Q: What are the two sequences?

A: The target is a bacterial DUF2442 domain-containing protein, or possibly one domain of it: MSSRKSTPRTSSSAGTNTFTAEPRAAGIDFTDDTLILRLADGRRLLVPLDWLPRLKNASASDRSRYELIDGGEEIRWPTLDEDLSVPGLLGLPD

The starting binder is an antibody Fv, with a heavy chain (HC) and a light chain (LC): VH: QVQLVQSGAEVKKPGSSVKVSCKASGGSFNFLDLNLSWVRQAPGQGLEWMGGIIPIVDATNYAQKFQGRVTITADESTSTAYMELSSLRSEDTAVYYCARTTVFGSLDVWGQGTTVTVSS VL: DIQMTQSPSSVSTSVGDRVTITCRASQDVDRLVAWYQQKPGKAPKLLIYDADSLESGVPSRFSGSGSGTDFTLTISTLQPEDFATYYCQQGEKRPWTFGGGTKVDIK

Predicted starting complex, target first:
Amino acid sequence: MSSRKSTPRTSSSAGTNTFTAEPRAAGIDFTDDTLILRLADGRRLLVPLDWLPRLKNASASDRSRYELIDGGEEIRWPTLDEDLSVPGLLGLPD
Amino acid sequence: QVQLVQSGAEVKKPGSSVKVSCKASGGSFNFLDLNLSWVRQAPGQGLEWMGGIIPIVDATNYAQKFQGRVTITADESTSTAYMELSSLRSEDTAVYYCARTTVFGSLDVWGQGTTVTVSS
Amino acid sequence: DIQMTQSPSSVSTSVGDRVTITCRASQDVDRLVAWYQQKPGKAPKLLIYDADSLESGVPSRFSGSGSGTDFTLTISTLQPEDFATYYCQQGEKRPWTFGGGTKVDIK
């Protein structure tokens, strides 16, 4: 990577930055209106539950029962029949 | 792994306030990811959840019993959470614990406890 | 608030005995029940979360079961270090609430 000799300080266009690995979830939390997604690379994504009606209307028990699929590239809630693509939440392909 | 170390014992008069600290240390962690609860235990009694904080969004939740008397805060720069209880009464005499909160609502790491004695 | 009714309040027992502690929630808490051990002068220690999931480092003689409103902690073969007070706790609906405790004493 010669053009960024240095310092891969990313610029951040989707599909063009030097972070080529699929982003992965490392864990999640909730507030009353927000899904807090912790990414394996240290980023945190706050997703409004209004975007996610099945999670917004779910019990704490159902929200807590999630699985990280494909190393965290997908998050599945089996009891809610809900799947989230982590790249999709970031506006990336797949 | 993560340890929670609380401030020392306090003796207080009725009507005053107490502020208990809970410092997170050890292991590799981001303090903002550390969700915390405060739980108290009066002498010879069981456990009572008072409230909690989600520091990354500065969201707090308090048990209705303590609403208006308790304030829970967090200071990222010192990796320390605080619980302040005001208008103290003798029935507030207890050991106060901070604990890490999981997504299951369980408390998997506990501070050593802070004894607060309220007496006239 | 959801009441957690724990029984018995105490039990006198011997090393090697099987100990069963029950907890009943006043409302459905699904599987969000935790169990704690507390020794005098010490903070509680998490044993079981999500009804039956064993916390890391906790001996396998501890097990939990139940869903809905009825939950059980079992110590299959009591060891000397297991004499303590045990609490259940629901995590479904804030305020999170605890059972009244069960003191397990040496006979």

Q: Where is the site?

A: It spans target strand residues Ile28 to Phe30, Ile36, Arg38, Arg44 and Leu46, the loop at Thr31 and Asp32, and a partly helical stretch from Ser59 to Arg65. Numbering runs sequentially along each chain, and residues without an HC or LC label belong to the target. All structures and binding effects here are computed rather than measured, so they may be mistaken.

Q: What does HC N35E do?

A: It is predicted to destabilize the complex greatly. HC Asn35, in CDR-H1, hydrogen-bonds to Asp29. Glutamate would put a longer, negative side chain beside that carboxylate, a plausible source of repulsion, though the variant has no reliable pose to confirm it.

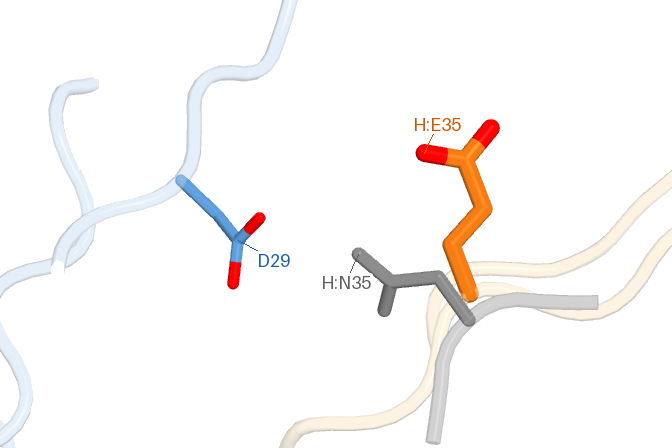
HC N35E is shown near Asp29, with the old side chain gray, the new one orange and target residues blue. Dashes in these pictures mark polar contacts in a single prediction; only those that persist from model to model count as bonds in the text.

Q: What about HC G105H?

A: This substitution is predicted to stabilize the complex, and the variant becomes the incumbent, the best design so far. HC Gly105 in CDR-H3 has no consistent target contact, and histidine only grazes Ala60. So light a touch hardly explains the gain, although replacing glycine might steady the loop.

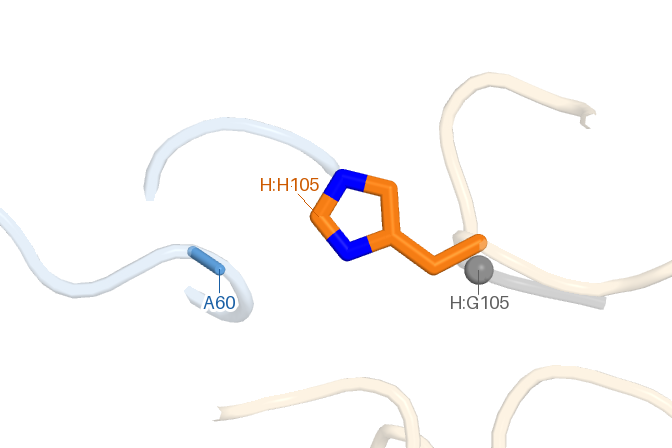
HC G105H is shown with Ala60.

Q: And HC N35S with LC R94S?

A: Together they are predicted to destabilize the complex severely, leaving its geometry uncertain. In the incumbent, HC Asn35 bonds to Asp29 and LC Arg94 in CDR-L3 forms a salt bridge with Asp32. Serines may be too short to reach either acid, but the two effects cannot be separated.

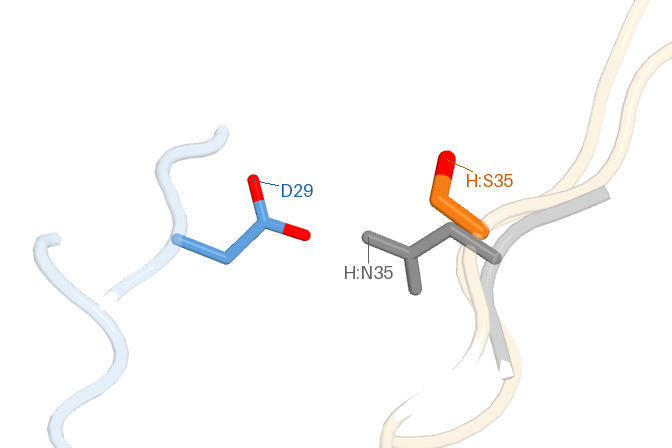
HC N35S is shown with Asp29.

Q: How does HC D33Q with LC E92D fare?

A: Strong destabilization is predicted, with no dependable pose. HC Asp33 in CDR-H1 lies against Arg38 and pairs with Arg44, while LC Glu92 in CDR-L3 hydrogen-bonds to the Ser61 backbone. Glutamine removes the charge from one and aspartate shortens the other, so either could be responsible.

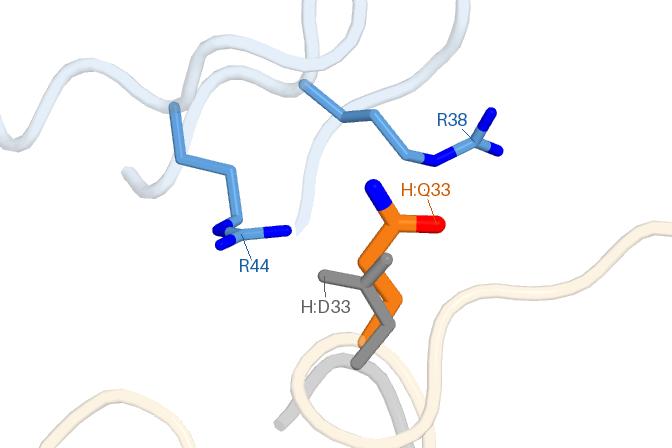
HC D33Q is shown with Arg38 and Arg44.

Q: What happens with LC G91Y?

A: The tyrosine is predicted to destabilize the complex greatly. LC Gly91 in CDR-L3 just brushes Ala60. A large ring may not fit there, or the loop may need glycine's flexibility; the modelled arrangement is too uncertain to say.

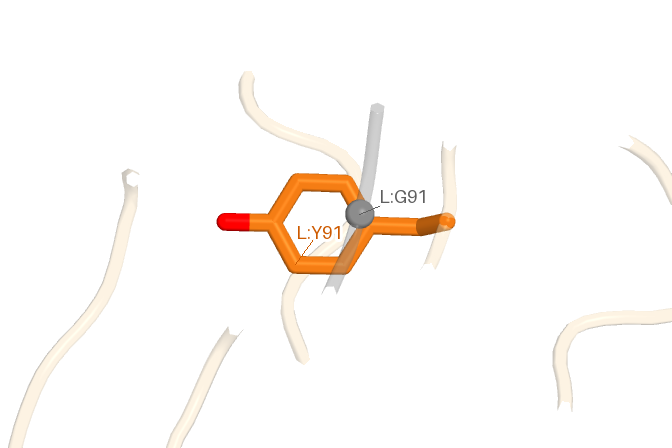
LC G91Y is shown with no target residue close enough to draw.

Q: What about HC D33G with LC E92Y?

A: This pair is predicted to destabilize the complex heavily, and no trustworthy pose emerges. Glycine leaves no side chain to meet Arg38 and Arg44, and tyrosine puts a bulky ring where LC Glu92 meets the Ser61 backbone. Since the same two positions change together again, their contributions remain entangled.

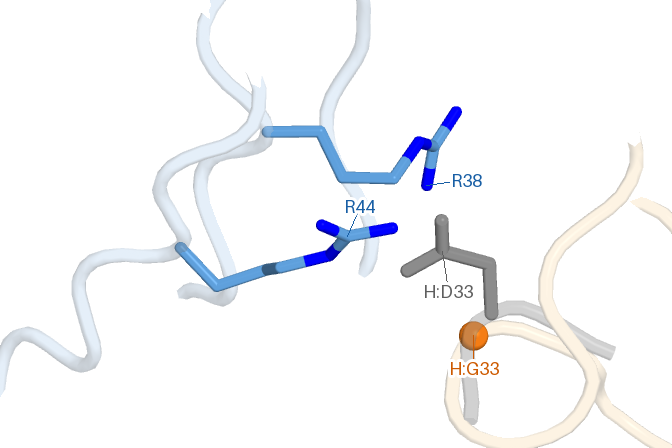
HC D33G is shown with Arg38 and Arg44, the variant laid onto the earlier design's pose.

Q: And LC D30R?

A: The prediction is a large destabilization. In the incumbent, LC Asp30 in CDR-L1 rests on Ser61 and forms a salt bridge with Arg65, despite sitting near the like-charged Asp62. Arginine hydrogen-bonds to Ser59 and lies against Ser59 and Ser61, but gives up the bridge. A positive charge near Arg65, with LC Arg31 already close by, probably costs more than these contacts return.

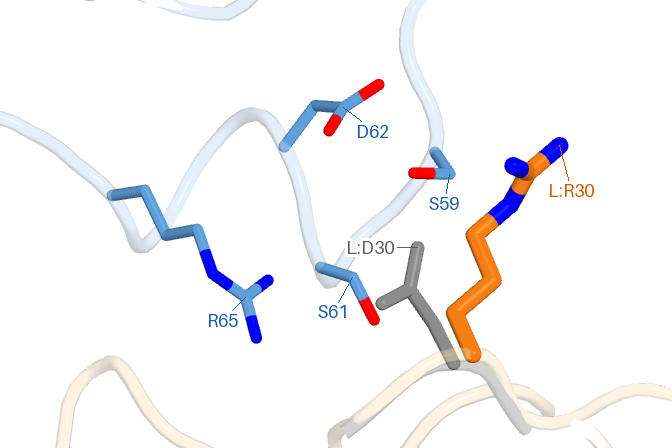
LC D30R is shown with Ser59, Ser61, Asp62 and Arg65.

Q: What do HC I54F and HC V103N do?

A: They are predicted to stabilize the complex, and both carry forward with HC His105 in the new incumbent. In CDR-H2, HC Ile54 contacts only Thr31, whereas the broader phenylalanine covers Asp29, Thr31 and Ile36. In CDR-H3, HC Val103 only skims Ile28, Asp29 and Ser64. Asparagine, whose amide suits exposed strand backbone, hydrogen-bonds to the main chain of Ile28 and Phe30 and to Asp29, while its own backbone bonds to Ser64.

Nearby, HC Val57 trades Leu46 for Thr31 and HC Phe104 gains Ser61 and Arg65, while HC Asn35 lets go of Asp29 and LC Asp30 leaves Ser61. Neither substitution can take the credit alone.

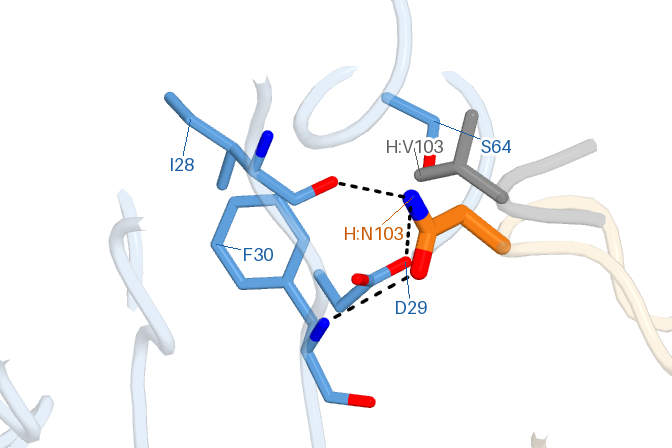
HC V103N is shown with Ile28, Asp29, Phe30 and Ser64.

Q: What about LC R94K?

A: Predicted stability is essentially unchanged, so the incumbent stays. Lysine keeps the positive charge but loses arginine's salt bridge to Asp32, and HC Val57 regains Leu46. Either that bridge contributes little or the regained packing offsets its loss.

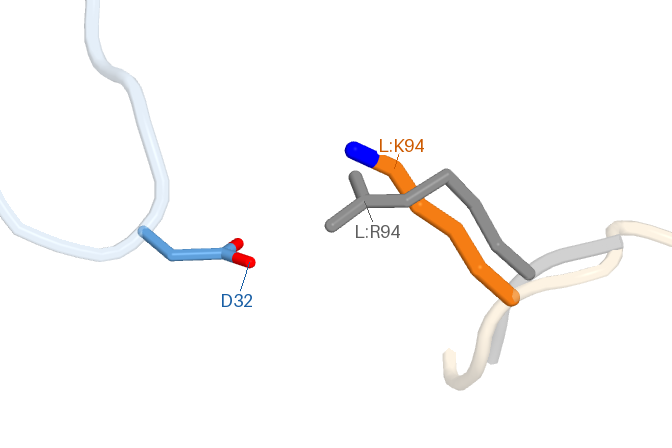
LC R94K is shown with Asp32.

Q: And HC D33Y?

A: On its own, this substitution is predicted to destabilize the complex greatly. HC Asp33 sits against Arg38 and Arg44 and forms a salt bridge with the latter; tyrosine yields no credible pose. Every replacement tried here removes the negative charge and fares badly, whatever its size, suggesting that these arginines need an acidic partner.

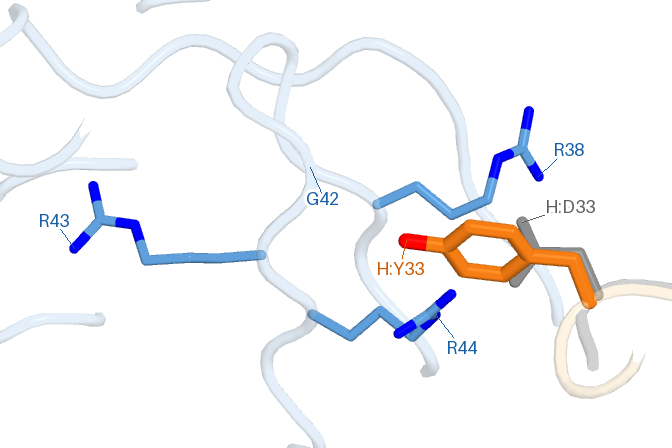
HC D33Y is shown with Arg38, Gly42, Arg43 and Arg44.

Q: How does HC N103Q with LC D50Y fare?

A: A large destabilization is predicted. Glutamine, one carbon longer, abandons HC Asn103's hydrogen bonds and rests on Tyr66. In CDR-L2, tyrosine keeps LC Asp50's hydrogen bond and packing with Ser61, but only lies against Arg65 where aspartate forms a salt bridge. HC Phe54 also loses Thr31, and HC Phe104 loses Ser61 and Arg65. New contacts from HC Val57 and LC Asp30 apparently cannot compensate, and either substitution could drive the loss.

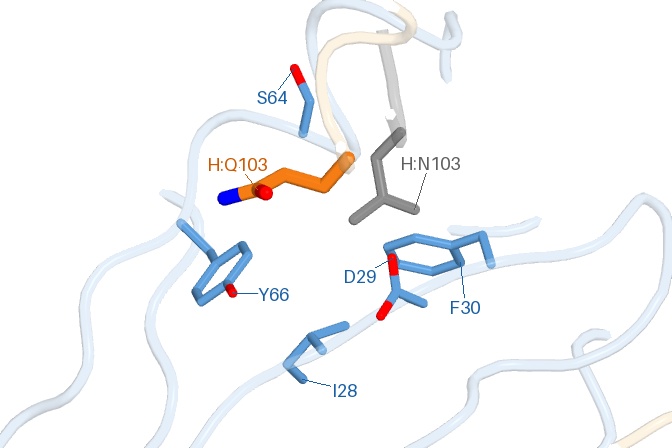
HC N103Q is shown with Ile28, Asp29, Phe30, Ser64 and Tyr66.

Q: What about HC I56V with LC D30N?

A: These are predicted to destabilize the complex. In CDR-H2, valine still touches Ile36 and Arg44, as HC Ile56 does, though with less hydrocarbon. LC Asn30 contacts Ser61 in place of the aspartate's current hydrogen bond to Ser59. HC Asn103 loses its bonds to Ile28 and Asp29, while HC Asn35 recovers Asp29. Thinner packing, the missing charge or this rearrangement could each contribute.

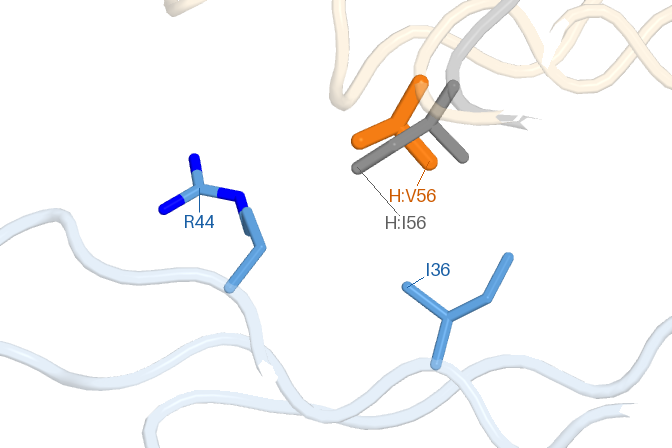
HC I56V is shown with Ile36 and Arg44.

Q: What does HC F104T do?

A: Threonine is predicted to destabilize the complex. HC Phe104 in CDR-H3 spreads across Ser61, Ser64 and Arg65, whereas the smaller side chain scarcely reaches Ser64. Next door, HC Asn103 loses its bonds to Asp29 and Phe30, so the ring may both cover the helix and help position the loop.

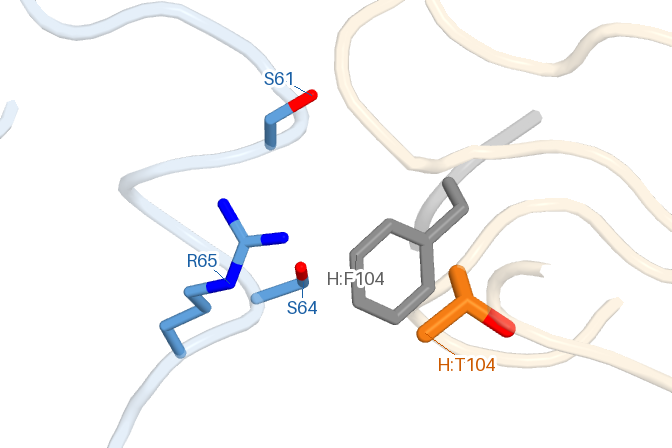
HC F104T is shown with Ser61, Ser64 and Arg65.

Q: And HC F54Y with LC R94N?

A: The combination is predicted to destabilize the complex. Tyrosine keeps Thr31 and Ile36 and adds a hydrogen bond to the Phe30 backbone, but no longer lies on Asp29. HC Asn103 loses its bonds to Ile28 and Asp29, though HC Asn35 picks up Asp29. LC Asn94 drops the Asp32 bridge, as lysine does without penalty, but also lacks the charge. Either the added hydroxyl or that neutralization may matter.

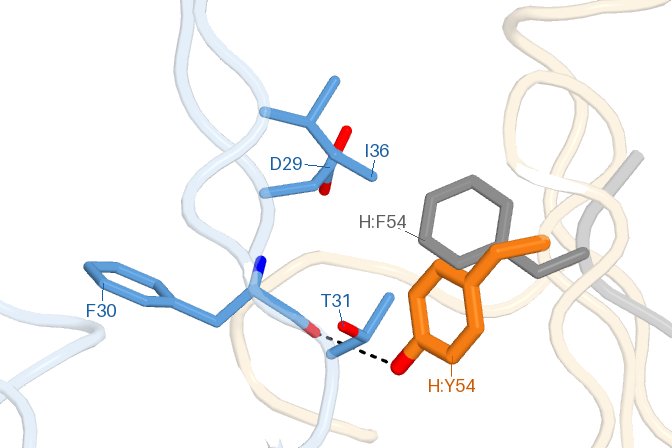
HC F54Y is shown with Asp29, Phe30, Thr31 and Ile36.

Q: What about HC N103V with LC D30E?

A: The complex is predicted to be about as stable as before, and the incumbent remains. Valine replaces asparagine's hydrogen bonds with packing on Asp29 and Phe30. LC Glu30 keeps the negative charge and the Ser59 bond and adds contact with Ser61, though it approaches Asp62. Elsewhere, HC Phe104 and LC Asp50 lose contacts while HC Val57 and LC Glu92 gain them. Asparagine therefore seems dispensable, at least with this accompanying substitution.

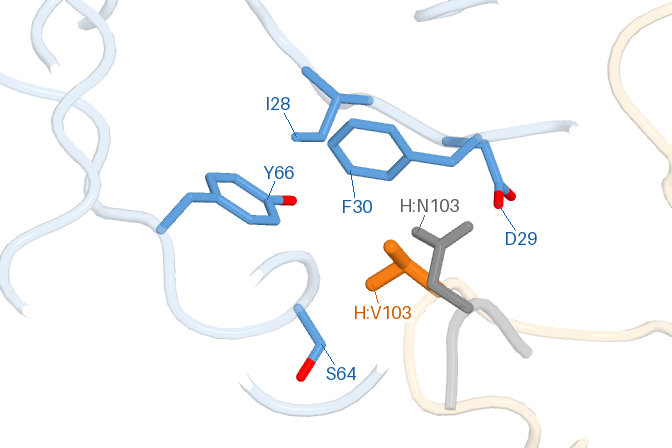
HC N103V is shown with Ile28, Asp29, Phe30, Ser64 and Tyr66.

Q: Which design comes out best overall?

A: The incumbent carrying HC I54F, V103N and G105H, which is predicted to form a far more stable complex than the start, with a confidently modelled interface: VH: QVQLVQSGAEVKKPGSSVKVSCKASGGSFNFLDLNLSWVRQAPGQGLEWMGGIFPIVDATNYAQKFQGRVTITADESTSTAYMELSSLRSEDTAVYYCARTTNFHSLDVWGQGTTVTVSS VL: DIQMTQSPSSVSTSVGDRVTITCRASQDVDRLVAWYQQKPGKAPKLLIYDADSLESGVPSRFSGSGSGTDFTLTISTLQPEDFATYYCQQGEKRPWTFGGGTKVDIK

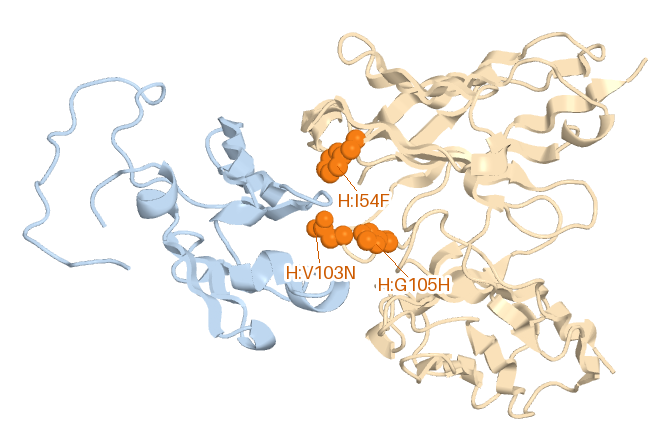
The whole final complex is shown with the target pale blue, the binder pale orange and side chains that differ from the start as orange spheres.

Q: What does this target want from a binder?

A: The predictions favor acids facing its arginines, most clearly HC Asp33 at Arg38 and Arg44, and probably LC Asp50 at Arg65. They favor hydrophobic cover over Thr31 and Ile36 from HC Phe54, Ile56 and Val57, and a large ring at HC 104 against Ser61, Ser64 and Arg65. HC 103 appears to suit a compact residue, either asparagine for hydrogen bonding or valine for packing. Histidine is preferred to glycine at HC 105, an acid seems to suit LC 30, and LC 94 accepts arginine or lysine.

They argue against removing the charge at HC 33, placing glutamate at HC 35 beside Asp29, putting arginine at LC 30, crowding LC 91 with tyrosine, or shrinking HC 104.